User: The target is a DUF1330 domain-containing protein from Campylobacterales: MEKYTVVIEGTFNDNKMQSEEFAQYSKRSNANGEAHGGIVKNKFMIEGNLTQSNTPHFVILIEFPSKDAAKKAFSSEEYLSIIYLRDIIFKDVKILLPK

The starting antibody Fv is: VH: EVKLVESGGGLVQPGGSLKLSCAASGITVSDNYMSWVRQTPEKRLEWVAYIIPDSDITYYPDTVKGRFTISRDNAKNSLYLQMSSLRSEDTAMYYCARRLYPSKYNFGMDVWGAGTTVTVSS VL: DIQMTQSPSSLSASLGGKVTITCKASQDISNVLAWYQHKPGKGPRLLIQYANRLQPDIPSRFTGSGSGRDYSFSISNLEPEDIAIYYCLQYFNGLTFGGGTQLEIK

Here is the predicted structure of the unmutated complex.
Amino acid sequence: MEKYTVVIEGTFNDNKMQSEEFAQYSKRSNANGEAHGGIVKNKFMIEGNLTQSNTPHFVILIEFPSKDAAKKAFSSEEYLSIIYLRDIIFKDVKILLPK
Amino acid sequence: EVKLVESGGGLVQPGGSLKLSCAASGITVSDNYMSWVRQTPEKRLEWVAYIIPDSDITYYPDTVKGRFTISRDNAKNSLYLQMSSLRSEDTAMYYCARRLYPSKYNFGMDVWGAGTTVTVSS
Amino acid sequence: DIQMTQSPSSLSASLGGKVTITCKASQDISNVLAWYQHKPGKGPRLLIQYANRLQPDIPSRFTGSGSGRDYSFSISNLEPEDIAIYYCLQYFNGLTFGGGTQLEIK
């Protein structure tokens, strides 16, 4: 019953932010997320890091109707079939399930 | 090392039910995407169910949705396929398989059992 | 759904020879294609990922090639153990197997 927010952070491979692969991944992943009730709450392009650790290029917060809806959005056949695009465009990506 | 062993196949009448089992060793069923894939008498392969790690979330193609249920028993390290409302078109060899989490170069199923035969006939 | 047309449906070849099997997709699948070997009494065995990436412990006489919609799988120096049904699999959009190719050794 309670809404559930997923935290996504990632780093692009060189020259991939403006790529056709990213355009396709964005289109299909957004449509799939919306089909599961996902709503983007925040989208941050990261300018810097106040520690000496790795800095993601972006952080996105997506709210779903439930934790199960969020899990379904990232395990559906539609999502699994676009992961090859995700691997082309991102050097690193984490889809984090908060407590 | 990694081994999947199916059982529970047999002859059943149309409209009947059957439960298939898959005992796993060398991998932990609860940590993996696990699936059932069938081979028809015409030698066509088609997936019929998968279940995600550490969850009861399951997926099915339209051809079996509502009739088949994939599940697992973590204590027994086993995967199941409950089949109901069976049709002659469900006659096939049924395989238990680990489904790889997709990556650019790595996808599909990498570990398969030897299969168990289901025959749906009057 | 993406359709995979695999041909031929069966073929026969001599020991030591070479065979080629093809899969054609209904649309561009960007090399997201695998090849499987299925022997009687055993489960399918994954041979090749991403059109041409040979899996560990698979002999180099198995090869894959192709791009776009058109993909090929070849076996050279045929051995009796190669008698099997061979399948392609695409995972570009959904998951679809080809119709299979029965290989016999004469």

Where do they meet?

Advisor: Mainly along a helical stretch of the target from K71 to I88, with R28 nearby. It offers hydrophobic L80, I83 and Y84 among charged residues such as E77, E78 and D87. Every structure and binding outcome here comes from computation rather than experiment. Numbering runs sequentially along each chain, and the starting design is the current lead.

User: What does heavy-chain R to Y at position 99 do?

Advisor: It is predicted to bind far worse. R99, in CDR-H3, forms a salt bridge with target E77, which neutral tyrosine cannot replace. The variant has no reliable placement, so the lost charge pair is only a likely explanation.

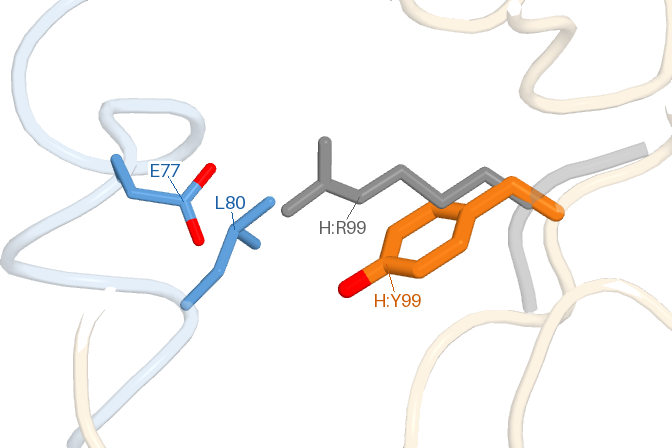
Heavy-chain R to Y at position 99, overlaid on the earlier pose near target E77 and L80, with the old side chain gray, the new orange and target residues blue. Dashes in these pictures mark polar contacts in a single prediction; the description keeps to bonds found in a majority of the models.

User: And heavy-chain Y to R at position 50?

Advisor: That design ranks lower. This CDR-H2 tyrosine hydrogen-bonds to the target backbone at S75 and E77 while resting against L80. Flexible arginine may struggle to do both jobs, though its placement is uncertain.

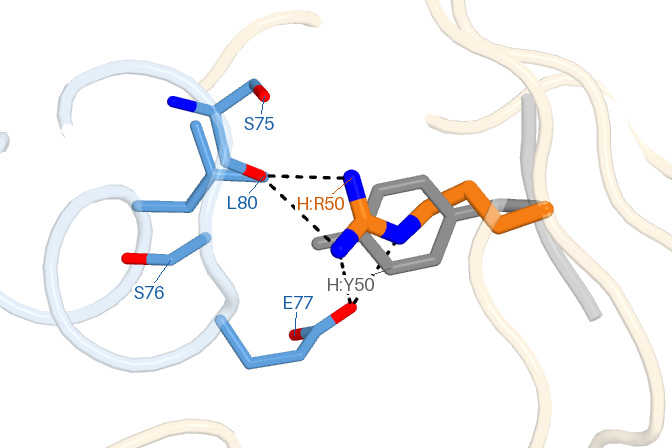
Heavy-chain Y to R at position 50, with target S75, S76, E77 and L80.

User: What about heavy-chain P to V at position 102?

Advisor: It comes out far behind in the prediction. P102 lies against target L80 and I83. Valine is also hydrophobic, so proline's shape or its restraint on CDR-H3 may matter, but there is no dependable pose to check.

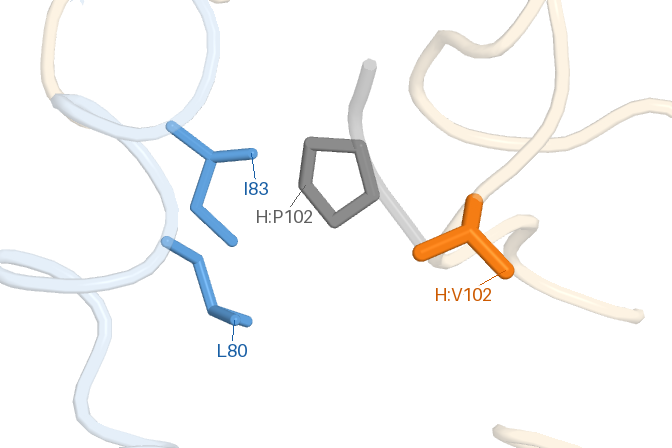
Heavy-chain P to V at position 102, overlaid on the earlier pose near target L80 and I83.

User: Suppose the heavy chain takes I to W at position 57 and K to R at position 104?

Advisor: The result is a much poorer predicted binder. I57, in CDR-H2, touches target K71 and K72. K104, in CDR-H3, touches D87 and I88 and hydrogen-bonds to D87 through its backbone. Both replacements are bulkier, but the pose is unresolved and neither can be singled out.

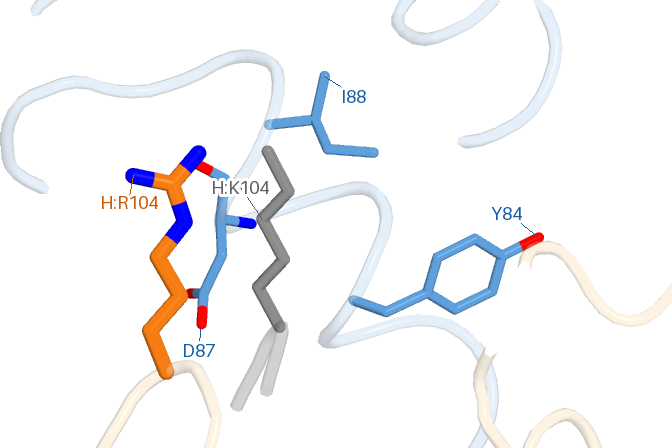
Heavy-chain K to R at position 104, overlaid on the earlier pose near target Y84, D87 and I88.

User: How about heavy-chain Y to L at position 50 with light-chain Y to R at position 91?

Advisor: This ranks far lower. Both tyrosines hydrogen-bond to target E77, the heavy-chain one to its backbone, and both touch L80. Leucine has no hydroxyl, and arginine brings charge beside a hydrophobic patch. Either could hurt, and the new contacts are unclear.

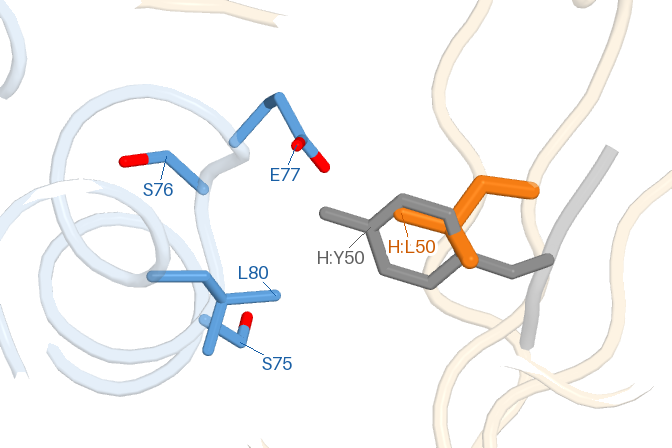
Heavy-chain Y to L at position 50, with target S75, S76, E77 and L80.

User: What about light-chain N to R at position 93 and L to M at position 95?

Advisor: The design is predicted to bind better and becomes the current lead. In CDR-L3, N93 only grazes target R28, E78 and S81. Arginine reaches E78 for a salt bridge and lies against R28 despite their shared charge. Position 95 just brushes E77 with either residue. The salt bridge plausibly explains the gain, although the changes come together.

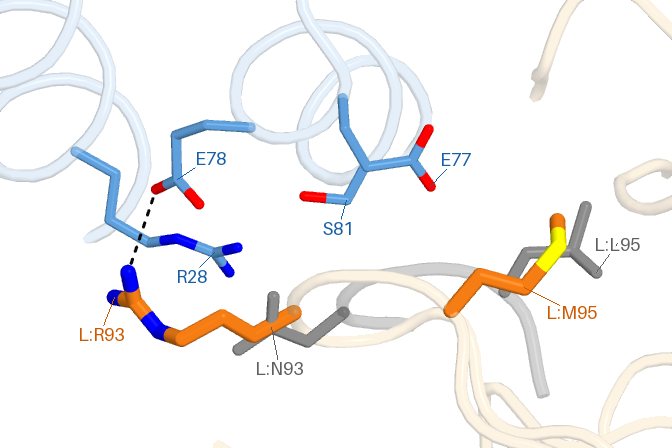
Light-chain N to R at position 93 and L to M at position 95, with target R28, E77, E78 and S81.

User: And heavy-chain R to Y at position 99 with light-chain F to M at position 92?

Advisor: It falls far behind the current lead in the prediction, with no trustworthy pose. Light-chain F92 lies against target Y84, and its backbone hydrogen-bonds to R28. Removing the heavy-chain salt bridge to E77 is already costly alone, so this says little about methionine.

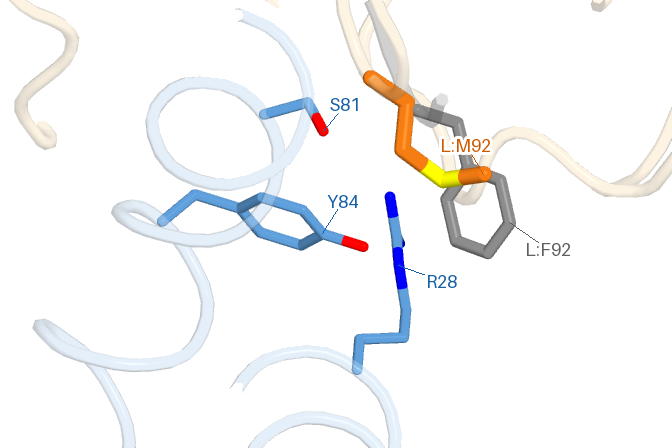
Light-chain F to M at position 92, overlaid on the earlier pose near target R28, S81 and Y84.

User: What follows from heavy-chain S to R at position 103 and light-chain R to L at position 93?

Advisor: A poorer predicted binder. Heavy-chain S103 skims target Y84 and D87, whereas arginine puts positive charge near R86. Light-chain L93 gives up the E78 salt bridge. Light-chain Y91 also loses its hydrogen bond to E77, while the M95 backbone gains one. Both the repulsion and the lost bridge may contribute.

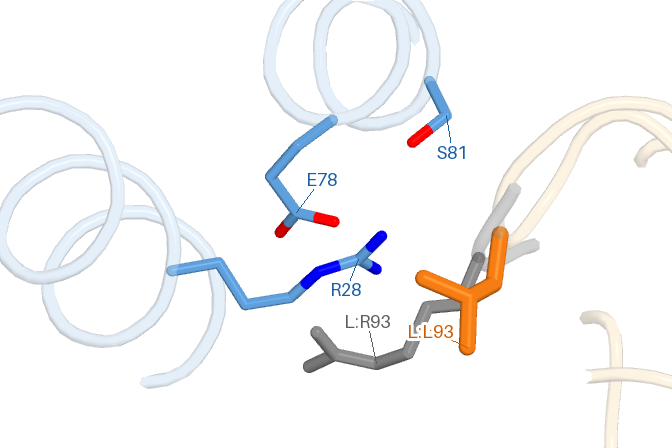
Light-chain R to L at position 93, with target R28, E78 and S81.

User: What about heavy-chain K to W at position 104?

Advisor: It ranks far lower. Tryptophan keeps the backbone hydrogen bond and contact with target D87 but loses I88. Lysine's slender chain, and perhaps its positive charge near D87, seem to suit this spot better.

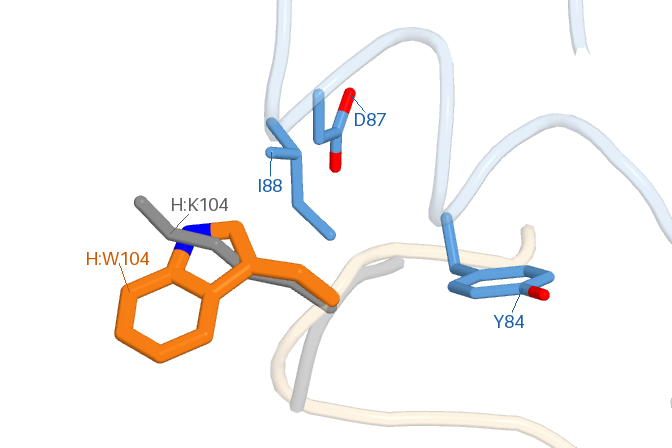
Heavy-chain K to W at position 104, with target Y84, D87 and I88.

User: And heavy-chain I to V at position 57 with light-chain F to Y at position 92?

Advisor: Predicted binding is much worse. Valine, one carbon shorter, still touches target K71 and K72. Tyrosine adds a hydroxyl and keeps the Y84 contact and backbone bond to R28. These unchanged contacts do not explain the drop.

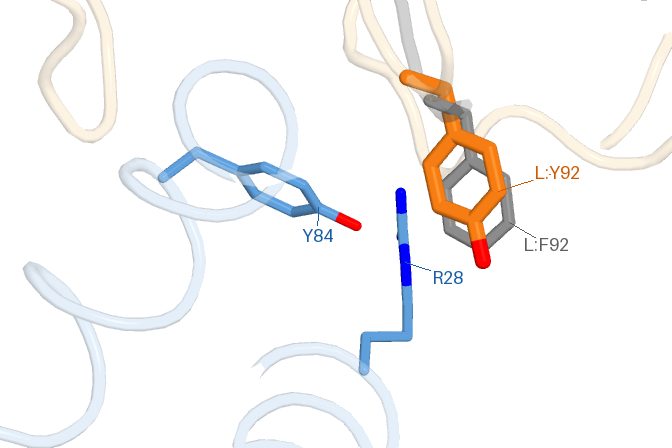
Light-chain F to Y at position 92, with target R28 and Y84.

User: How do light-chain Y to I at position 50 and Y to E at position 91 fare?

Advisor: They come out far behind in the prediction. Light-chain Y50, in CDR-L2, only grazes target Y84, while Y91 hydrogen-bonds to E77 and touches L80 and S81. Glutamate could repel E77, but the pose is uncertain and isoleucine's share is unknown.

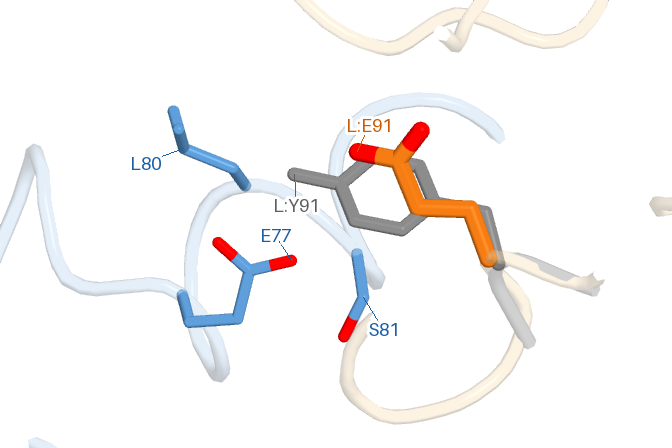
Light-chain Y to E at position 91, overlaid on the earlier pose near target E77, L80 and S81.

User: And light-chain Y to R at position 50 with Y to N at position 91?

Advisor: This ranks higher, and both changes join the current lead. R50 makes fuller contact with target Y84. N91 gives up the ring's packing but hydrogen-bonds to both E77 and S81. The light-chain G94 backbone also gains a bond to S81, while heavy-chain K104 loses its packing against D87. A small neutral amide appears to suit this polar spot, though credit cannot be divided.

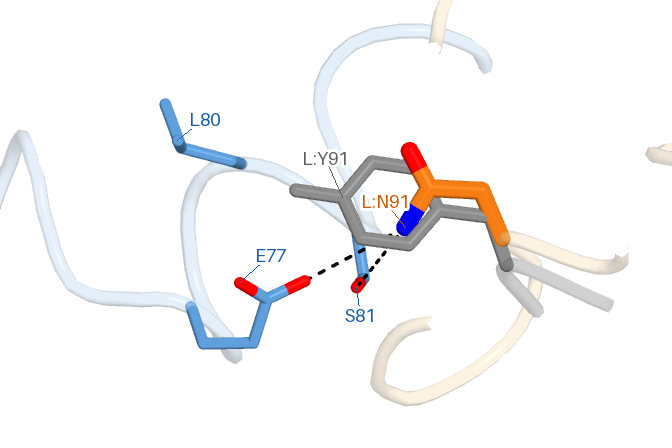
Light-chain Y to N at position 91, with target E77, L80 and S81.

User: What does light-chain S to V at position 30 do?

Advisor: It is predicted to bind worse. Either residue at this CDR-L1 position makes only glancing contact with target Y84, so the contacts offer no explanation.

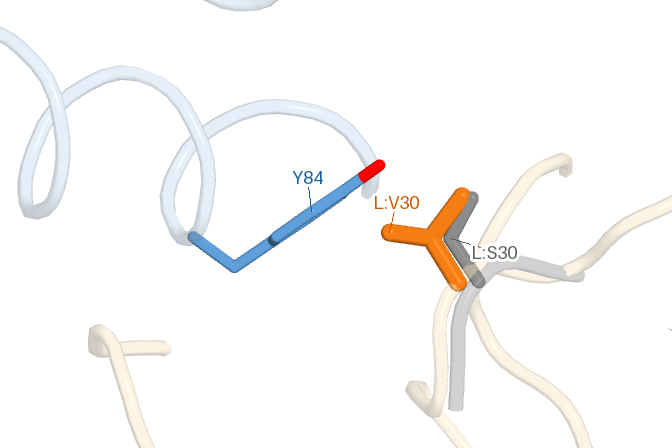
Light-chain S to V at position 30, with target Y84.

User: What about heavy-chain I to V at position 52?

Advisor: This is a better predicted binder and becomes the current lead. Both side chains sit against target S75 from CDR-H2. The smaller one may fit more comfortably, but the contacts show no difference.

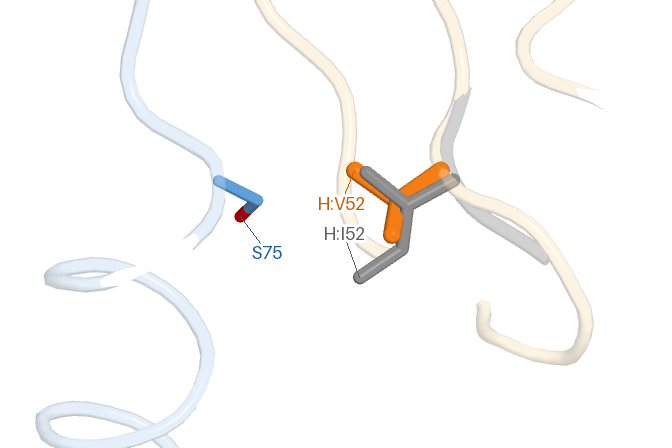
Heavy-chain I to V at position 52, with target S75.

User: And heavy-chain I to F at position 57 with R to G at position 99?

Advisor: The design ranks far lower and cannot be placed reliably. Phenylalanine adds bulk where isoleucine meets target K71 and K72, and glycine removes the E77 salt bridge. That fits the other losses of R99, without isolating either change.

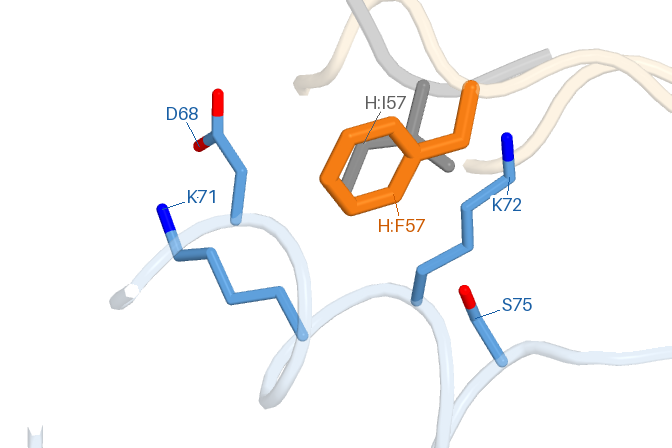
Heavy-chain I to F at position 57, with target D68, K71, K72 and S75.

User: How about heavy-chain Y to F at position 101 with light-chain R to Y at position 50?

Advisor: It is predicted to bind far worse. Heavy-chain Y101 rests on target I83 and hydrogen-bonds to R86, and phenylalanine lacks its hydroxyl. Light-chain R50 only brushes Y84 in the current lead. The missing hydroxyl is a reasonable suspect, but with two changes and an uncertain pose it remains a guess.

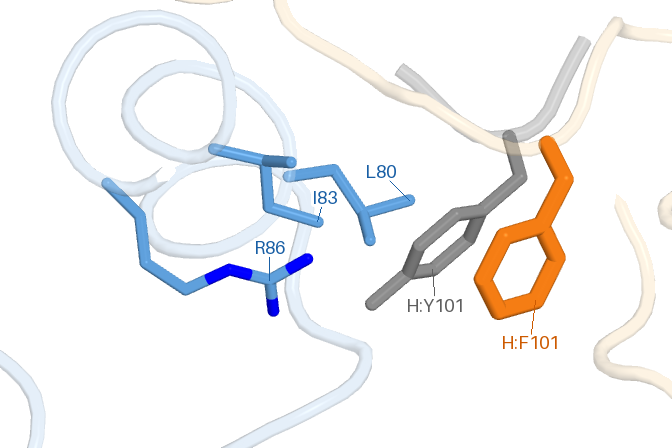
Heavy-chain Y to F at position 101, with target L80, I83 and R86.

User: What about heavy-chain I to D at position 57 with light-chain M to N at position 95?

Advisor: That comes out far behind in the prediction. Aspartate trades packing against target K71 and K72 for a salt bridge to K72, and sits near negatively charged D68. N95 hydrogen-bonds to E77, which methionine only skims. Heavy-chain K104 regains packing against D87, while Y59 loses its bond to the S76 backbone. The new polar contacts may not repay the repulsion and other losses.

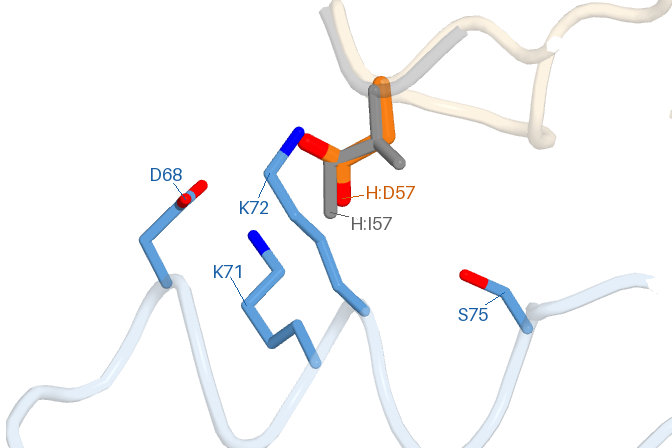
Heavy-chain I to D at position 57, with target D68, K71, K72 and S75.

User: Which design is best overall?

Advisor: The one with heavy-chain V52 and light-chain R50, N91, R93 and M95. It ranks far higher than the start, with a confidently predicted interface: VH: EVKLVESGGGLVQPGGSLKLSCAASGITVSDNYMSWVRQTPEKRLEWVAYIVPDSDITYYPDTVKGRFTISRDNAKNSLYLQMSSLRSEDTAMYYCARRLYPSKYNFGMDVWGAGTTVTVSS VL: DIQMTQSPSSLSASLGGKVTITCKASQDISNVLAWYQHKPGKGPRLLIQRANRLQPDIPSRFTGSGSGRDYSFSISNLEPEDIAIYYCLQNFRGMTFGGGTQLEIK

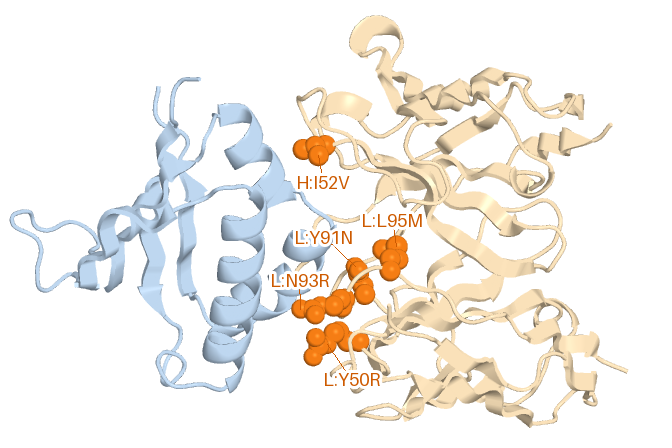
The final complex, with the target pale blue, the binder pale orange and side chains that differ from the start as orange spheres.

User: What does this target want from a binder?

Advisor: The predictions favor positive partners for its glutamates: heavy-chain R99 for E77 and, with less direct evidence, light-chain R93 for E78. They favor hydrophobic cover for L80 and I83 from heavy-chain Y33, Y50, Y101 and P102, and for Y84 from light-chain V32 and F92. Heavy-chain Y50 and Y59 also bond to the target backbone around S75, Y101 bonds to R86, and light-chain N91 links E77 and S81. On the heavy chain, small V52 suits S75, I57 covers K71 and K72, and slender K104 reaches D87 and I88.

The predictions argue against replacing heavy-chain R99, Y50 or P102, or putting tryptophan at heavy-chain position 104. More tentatively, since the evidence comes from paired changes, they disfavor replacing heavy-chain I57, removing the Y101 hydroxyl, charging light-chain position 91, or placing like charges beside target D68 or R86.